Designing a minibinder for 2-C-methyl-D-erythritol 2,4-cyclodiphosphate synthase

How does a small helical protein grip a surface that mixes charged side chains, small nonpolar ones and exposed backbone, all of which water can also reach? That is the problem at this site on 2-C-methyl-D-erythritol 2,4-cyclodiphosphate synthase from Actinomycetota. Every structure and binding effect described here is computed, not measured.

Target sequence: MRVGLGVDAHRLEPGVPLVLGLIAFEHPTGLAGHSDGDVVAHAVCDALLAASGGPDIGVLFPSGADEWKGVTGAAMITHVLEWMAGEGAEPVNVHAVIVCESPRIGPHRDAMQEALTRALGAPVSVHATTTDQMGFTGRGEGISCQAVALVEMGG

Starting binder, 91 residues: MSERERRKERRRRSMRAAFRIRDLLFDEAEGLPEEEASEFRRAAFAMRRYAARGGERSEDLEEVIRALEEIAERSPERREAAREYIRELRQ

This is the structural model for those sequences.
Amino acid sequence: MRVGLGVDAHRLEPGVPLVLGLIAFEHPTGLAGHSDGDVVAHAVCDALLAASGGPDIGVLFPSGADEWKGVTGAAMITHVLEWMAGEGAEPVNVHAVIVCESPRIGPHRDAMQEALTRALGAPVSVHATTTDQMGFTGRGEGISCQAVALVEMGG
Amino acid sequence: MSERERRKERRRRSMRAAFRIRDLLFDEAEGLPEEEASEFRRAAFAMRRYAARGGERSEDLEEVIRALEEIAERSPERREAAREYIRELRQ
């Protein structure tokens, strides 16, 4: 078994839809990026790739490739799972921590865990925290996520 | 392309095919009481394991087929898809 860590952060911008852990939020700001901005899904993908000995997410999803423009977090996880299968790797579980001042994650935690678990085909747990209004997350400038993945390597 | 690369590509194709069956199993689980839904969720996990391990675990395949047979029995809207997937898995 192997462990991987994924870390991602995205800037909040007015008028952009907010998606976190495959869940759409009603919120005045959302996360910017070439994808749907789902920082949780991105951190999960990076953790899985790191544990599997794969490239980072930017290599697998080049920003200049039209096929990945606007890609959802669910589609990214699906593509990572395909890559992992080719390497004989499978997810065992993932834990993600969201550092987020707003919106509140707690009311959506169970739905987020369920959605990520369905996409991964293995258990995903989610915790959330704030930084007590310190730093870019505390000032509401962005959201970050850290994910740890456990992966079983086959032959 | 090397034999090793051909094997990797076969596994990737198998996993892509498995996603369709996974989605059918999760669709069936949606809205069911937890005890019934858990059967289909476990089968969805078994489908991923079976595909990731190159089809080497017969227990995983049997669990998936049993769940698909249950869908065919109880869910008219998913019946034909479930039967087709059973045929594909048995090849």

The binder's first helix runs past the target's Glu82 and Glu87 toward Arg118, and its second lies near the target's Glu90 and Gly121. Each mutant is compared with the parent sequence, the best design so far. All substitutions are in the binder.

Q: What does E30V + R53K do?

A: The ranking is essentially unchanged, and the parent stays. In helix 2, Lys53 keeps the salt bridge that arginine makes with the target's Glu90. Loop residue Glu30 only grazes the target's Arg118, so little seems lost when valine makes no lasting contact.

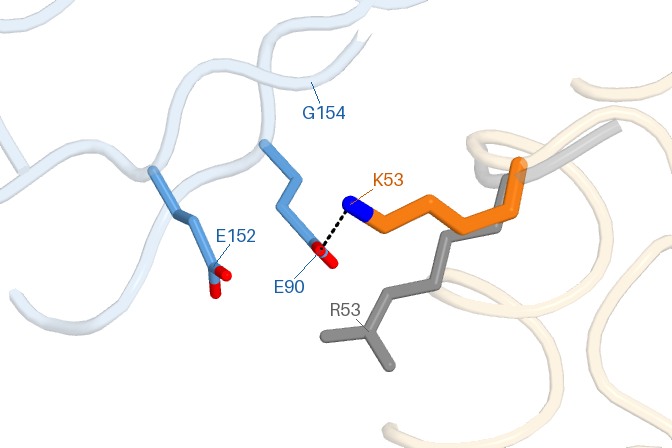
R53K near the target's Glu90, Glu152 and Gly154, with the old side chain gray, the new one orange and target residues blue. The close-ups each come from a single predicted structure, whose polar contacts are dashed; some don't hold up in repeat predictions, and the text doesn't count them.

Q: How does R12H, in helix 1, fare?

A: It ranks far lower. Arg12 lies against the target's Glu82 and Gly86 and pairs with Glu87. With histidine, the binder cannot be placed reliably. A shorter, mostly neutral side chain probably suits this acidic patch poorly.

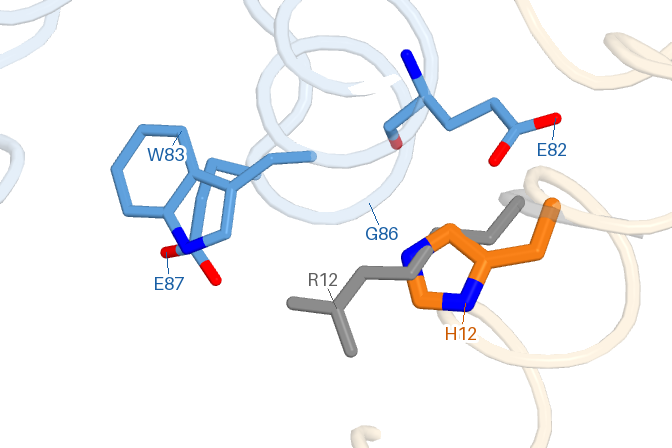
R12H beside the target's Glu82, Trp83, Gly86 and Glu87.

Q: What about F19R + R48F + E88L?

A: This mutant scores below the parent. Originally, Phe19 rests on the target's Thr78, Leu81 and Glu82, while Arg48 pairs with Glu90 and hydrogen-bonds to the Gly121 backbone. The binder's Glu88, in helix 4, has no regular contact. The mutant's placement is uncertain, and no single substitution can be blamed.

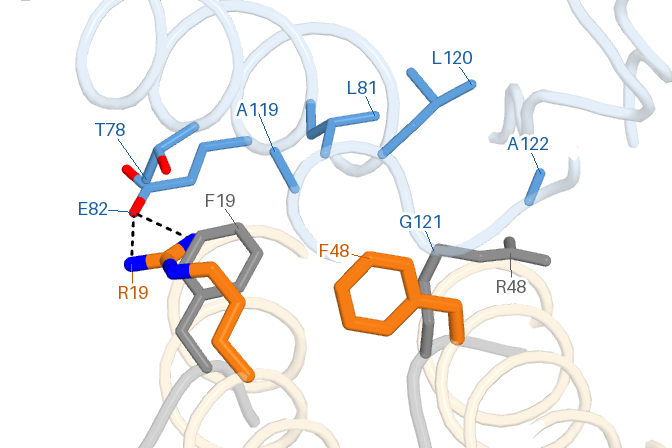
R48F and F19R with target residues including Thr78, Leu81, Glu82 and Gly121.

Q: What follows from R53F?

A: It is predicted to weaken binding. Phenylalanine touches the target's Glu90 but cannot form arginine's salt bridge. Since lysine is tolerated in the earlier mutant, positive charge seems to be what matters here.

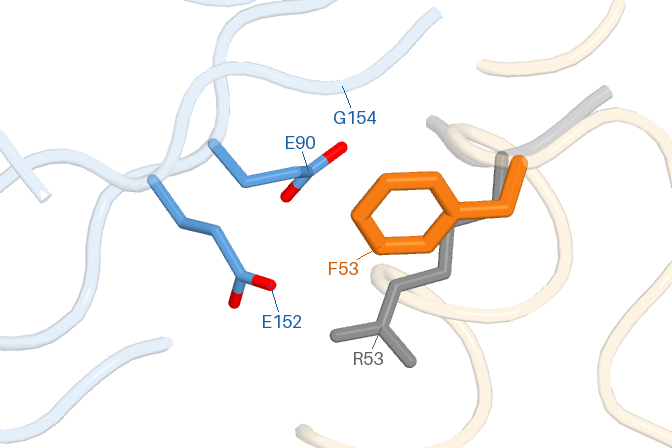
R53F near the target's Glu90, Glu152 and Gly154.

Q: How does K8Y + R12E compare?

A: It scores far below the parent. Both original helix 1 residues form salt bridges with the target's Glu87, and the mutant has no dependable binding position. Removing their positive charges and adding a carboxylate plausibly turns attraction into repulsion.

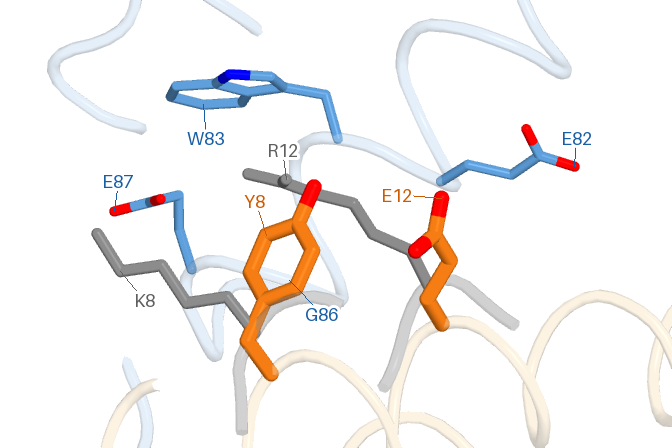
R12E and K8Y beside the target's Glu82, Trp83, Gly86 and Glu87.

Q: What is the effect of K8S + F45N?

A: The pair is expected to hurt. Ser8 replaces lysine's salt bridge with hydrogen bonds to the target's Glu87 and Gly86 backbone. In helix 2, Phe45 covers the target's Thr117, Gly121 and Ala122, whereas asparagine only brushes the surface. The binder's Arg16 also loses its pairing with Glu82. Lost charge, lost packing or both could be responsible.

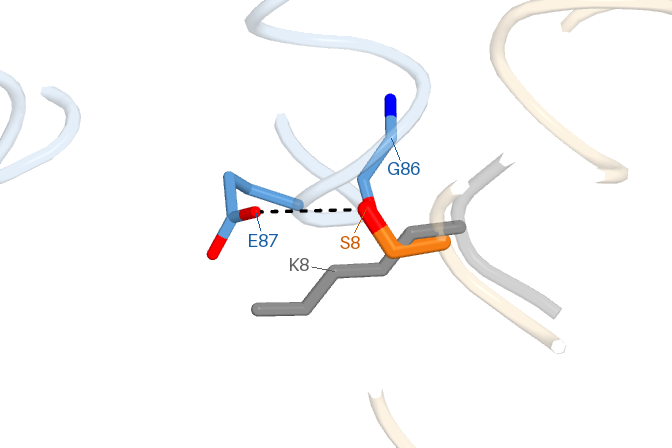
K8S next to the target's Gly86 and Glu87.

Q: Where does M15F + F19R + A52H rank?

A: It ranks higher and becomes the parent sequence. Met15 touches only the target's Ala85, but phenylalanine also reaches Leu81 and Glu82, which Phe19 used to cover. Arg19 hydrogen-bonds to the target's Thr78. In helix 2, His52 lies along the target's Gly88, Ala89 and Glu90, where alanine hardly makes contact. Broader packing may explain the gain, which comes despite Arg12 losing its salt bridge, but the credit cannot be divided. F19R also appears in a lower-ranked mutant, so its companions matter.

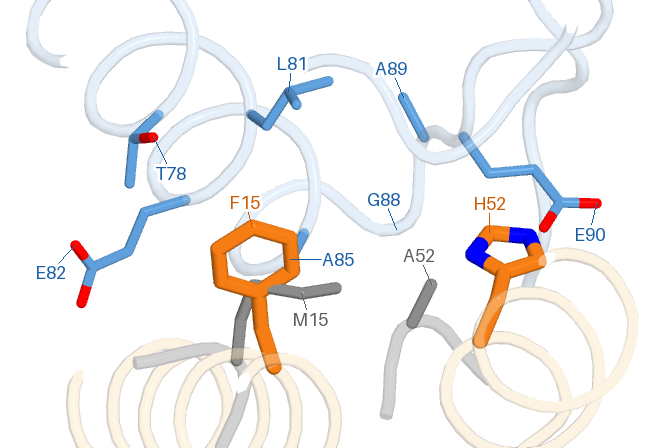
A52H and M15F with target residues including Leu81, Glu82, Ala85, Gly88, Ala89 and Glu90.

Q: What does F26Q, in helix 1, do?

A: It is expected to hurt badly. Phe26 rests on the target's Thr117 and Arg118, and glutamine keeps only Arg118. The binder's Phe45 also loses contact with Thr117 and Pro123. The ring probably supplies a broad nonpolar face that a flexible amide cannot replace.

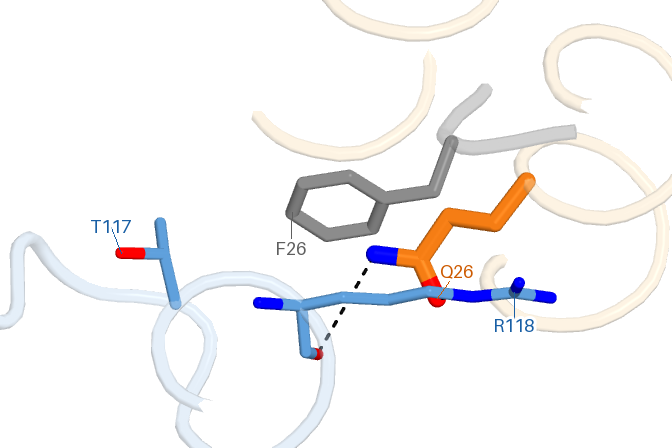
F26Q against the target's Thr117 and Arg118.

Q: How does R42N + G54K fare?

A: It scores above the parent and is carried forward. Neither position, in helix 2 and the following loop, holds a contact with the target before or after. A salt bridge appears between the binder's Asp23 and the target's Arg118, but the contacts do not explain how the substitutions bring this about.

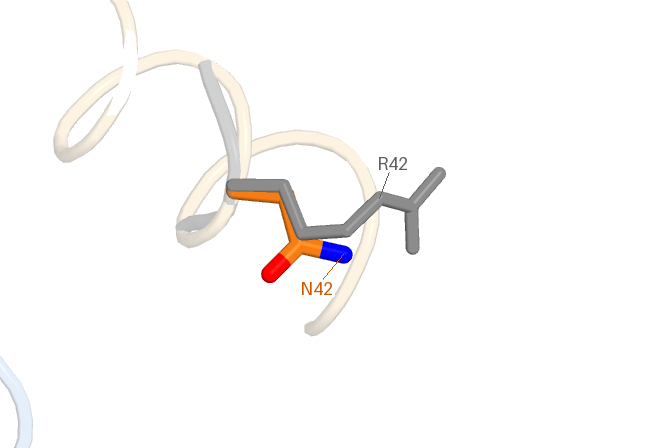
R42N, with no target residue close enough to be drawn.

Q: What about R22N + F45I?

A: Predicted binding weakens. In helix 1, Arg22 skims the target's Arg118, Leu120 and Gly121, and asparagine loses even that. Ile45 keeps the target's Ala122 and Pro123 but gives up phenylalanine's contacts with Thr117 and Gly121. Reduced coverage is a likely cause, though neither substitution is isolated.

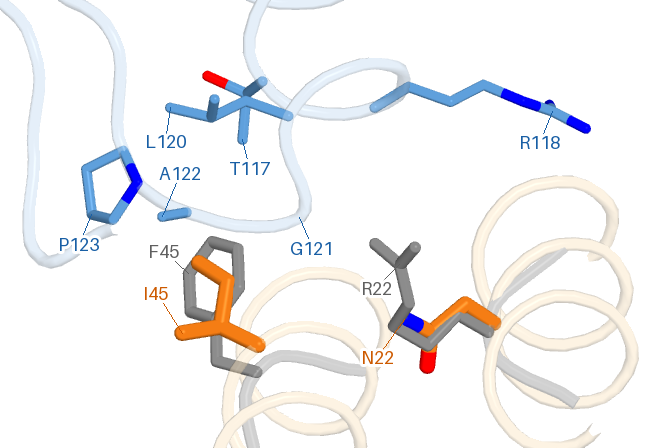
F45I and R22N near the target's Thr117, Arg118 and Leu120 through Pro123.

Q: What is the effect of R22M?

A: It is predicted to strengthen binding, and this becomes the parent sequence. Methionine settles on the target's Gly121, which arginine only skims. The binder's Arg19 leaves its packing on Thr78 and hydrogen-bonds to the backbone of the target's Arg118 and Ala119. A flexible nonpolar chain plausibly fits the exposed glycine, and it removes a positive charge near Arg118.

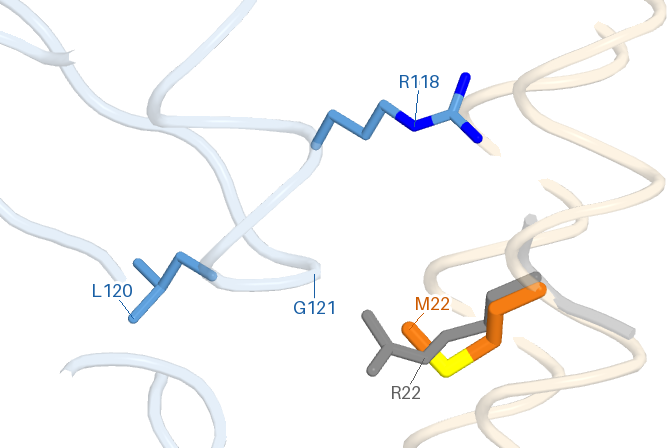
R22M beside the target's Arg118, Leu120 and Gly121.

Q: How does M22W + D27G compare?

A: It ranks much lower. Trp22 still touches the target's Gly121 and adds a hydrogen bond to the Arg118 backbone, but the binder's Arg19 loses its own backbone bonds. Gly27 gives up aspartate's salt bridge with Arg118 and may loosen helix 1. Either the bulky ring or the glycine could account for the drop.

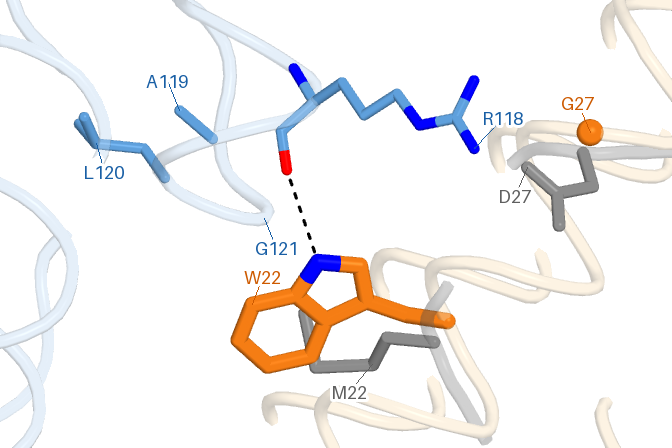
M22W and D27G near the target's Arg118, Ala119, Leu120 and Gly121.

Q: What follows from R19T + D27Q + E30Y?

A: The mutant scores well below the parent. Thr19 makes none of arginine's hydrogen bonds to the target's Arg118 and Ala119 backbone, presumably because it is too short. Neutral Gln27 loses the salt bridge with Arg118, and Tyr30 trades a marginal contact there for one with the target's Glu114. Together, these changes appear to loosen the hold around Arg118.

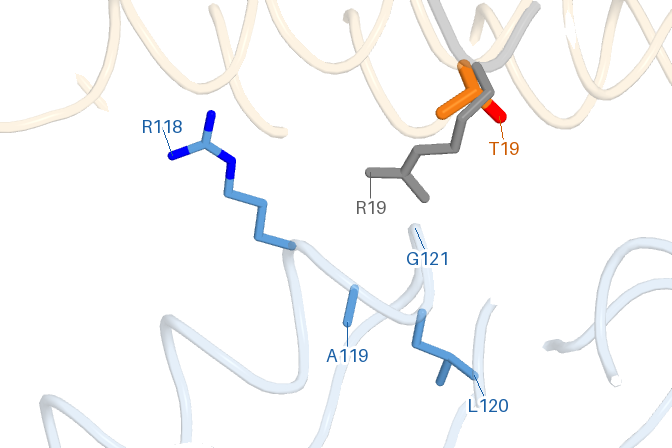
R19T near the target's Arg118, Ala119, Leu120 and Gly121.

Q: Where does R48Y + H52Y rank?

A: It ranks far lower. Tyr48 touches the target's Pro91 and Gly121 and bonds to the Leu120 backbone, but loses arginine's Glu90 salt bridge and its backbone bonds to Pro91 and Gly121. Tyr52 keeps the target's Ala89 and Glu90, trading Gly88 for Ala85 and Pro91. The new packing apparently cannot repay the lost polar contacts, although the two effects are not separated.

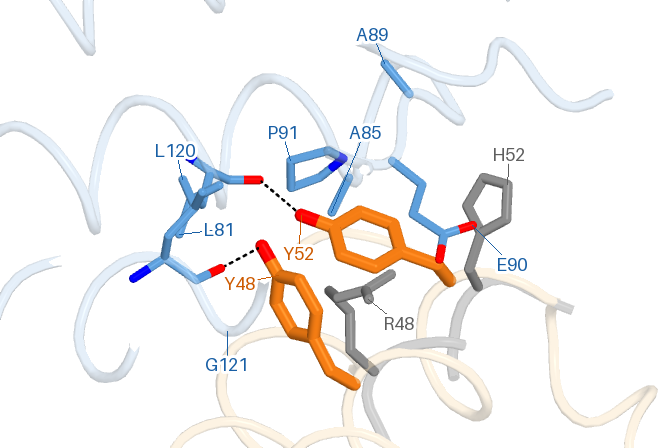
H52Y and R48Y with target residues including Ala85, Glu90, Pro91, Leu120 and Gly121.

Q: What does R16K + F45L do?

A: It is expected to hurt. In helix 1, lysine keeps the charge yet hardly reaches the target's Glu82, losing arginine's salt bridge. Leu45 touches the same target residues as phenylalanine. The contacts point toward position 16, but a poorer fit by leucine cannot be excluded.

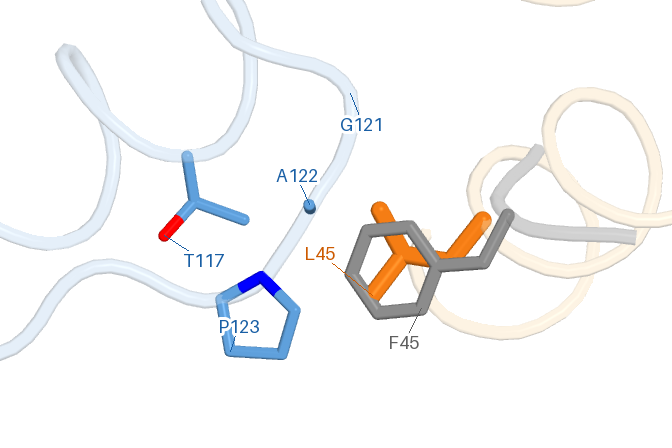
F45L against the target's Thr117, Gly121, Ala122 and Pro123.

The best design overall carries M15F + F19R + R22M + R42N + A52H + G54K. It ranks far above the start, and its interface is predicted with confidence.

Final binder: MSERERRKERRRRSFRAARRIMDLLFDEAEGLPEEEASEFRNAAFAMRRYAHRKGERSEDLEEVIRALEEIAERSPERREAAREYIRELRQ

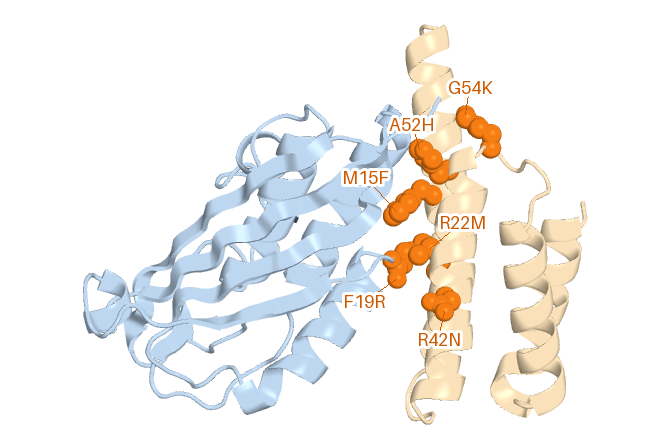
The final complex, with the target pale blue, the binder pale orange and side chains that differ from the start as orange spheres.

The predictions favor positive binder residues facing the target's acids: Lys8 at Glu87, Arg12 and Arg16 at Glu82, and Arg48 at Glu90, with arginine or lysine at position 53. Around the target's Arg118, they favor the binder's Asp23 and Asp27 for charge pairing and the long Arg19 for backbone hydrogen bonds.

For packing, they favor binder Phe15 over the target's Leu81 and Ala85, His52 along Gly88 to Glu90, and Met22, Phe26 and Phe45 across Thr117 to Pro123. The clearest things to avoid, each tested alone, are histidine at binder position 12, glutamine at 26 and phenylalanine at 53. Mutants that replace Arg48, Asp27 or Phe45 also rank lower, though always with other substitutions present.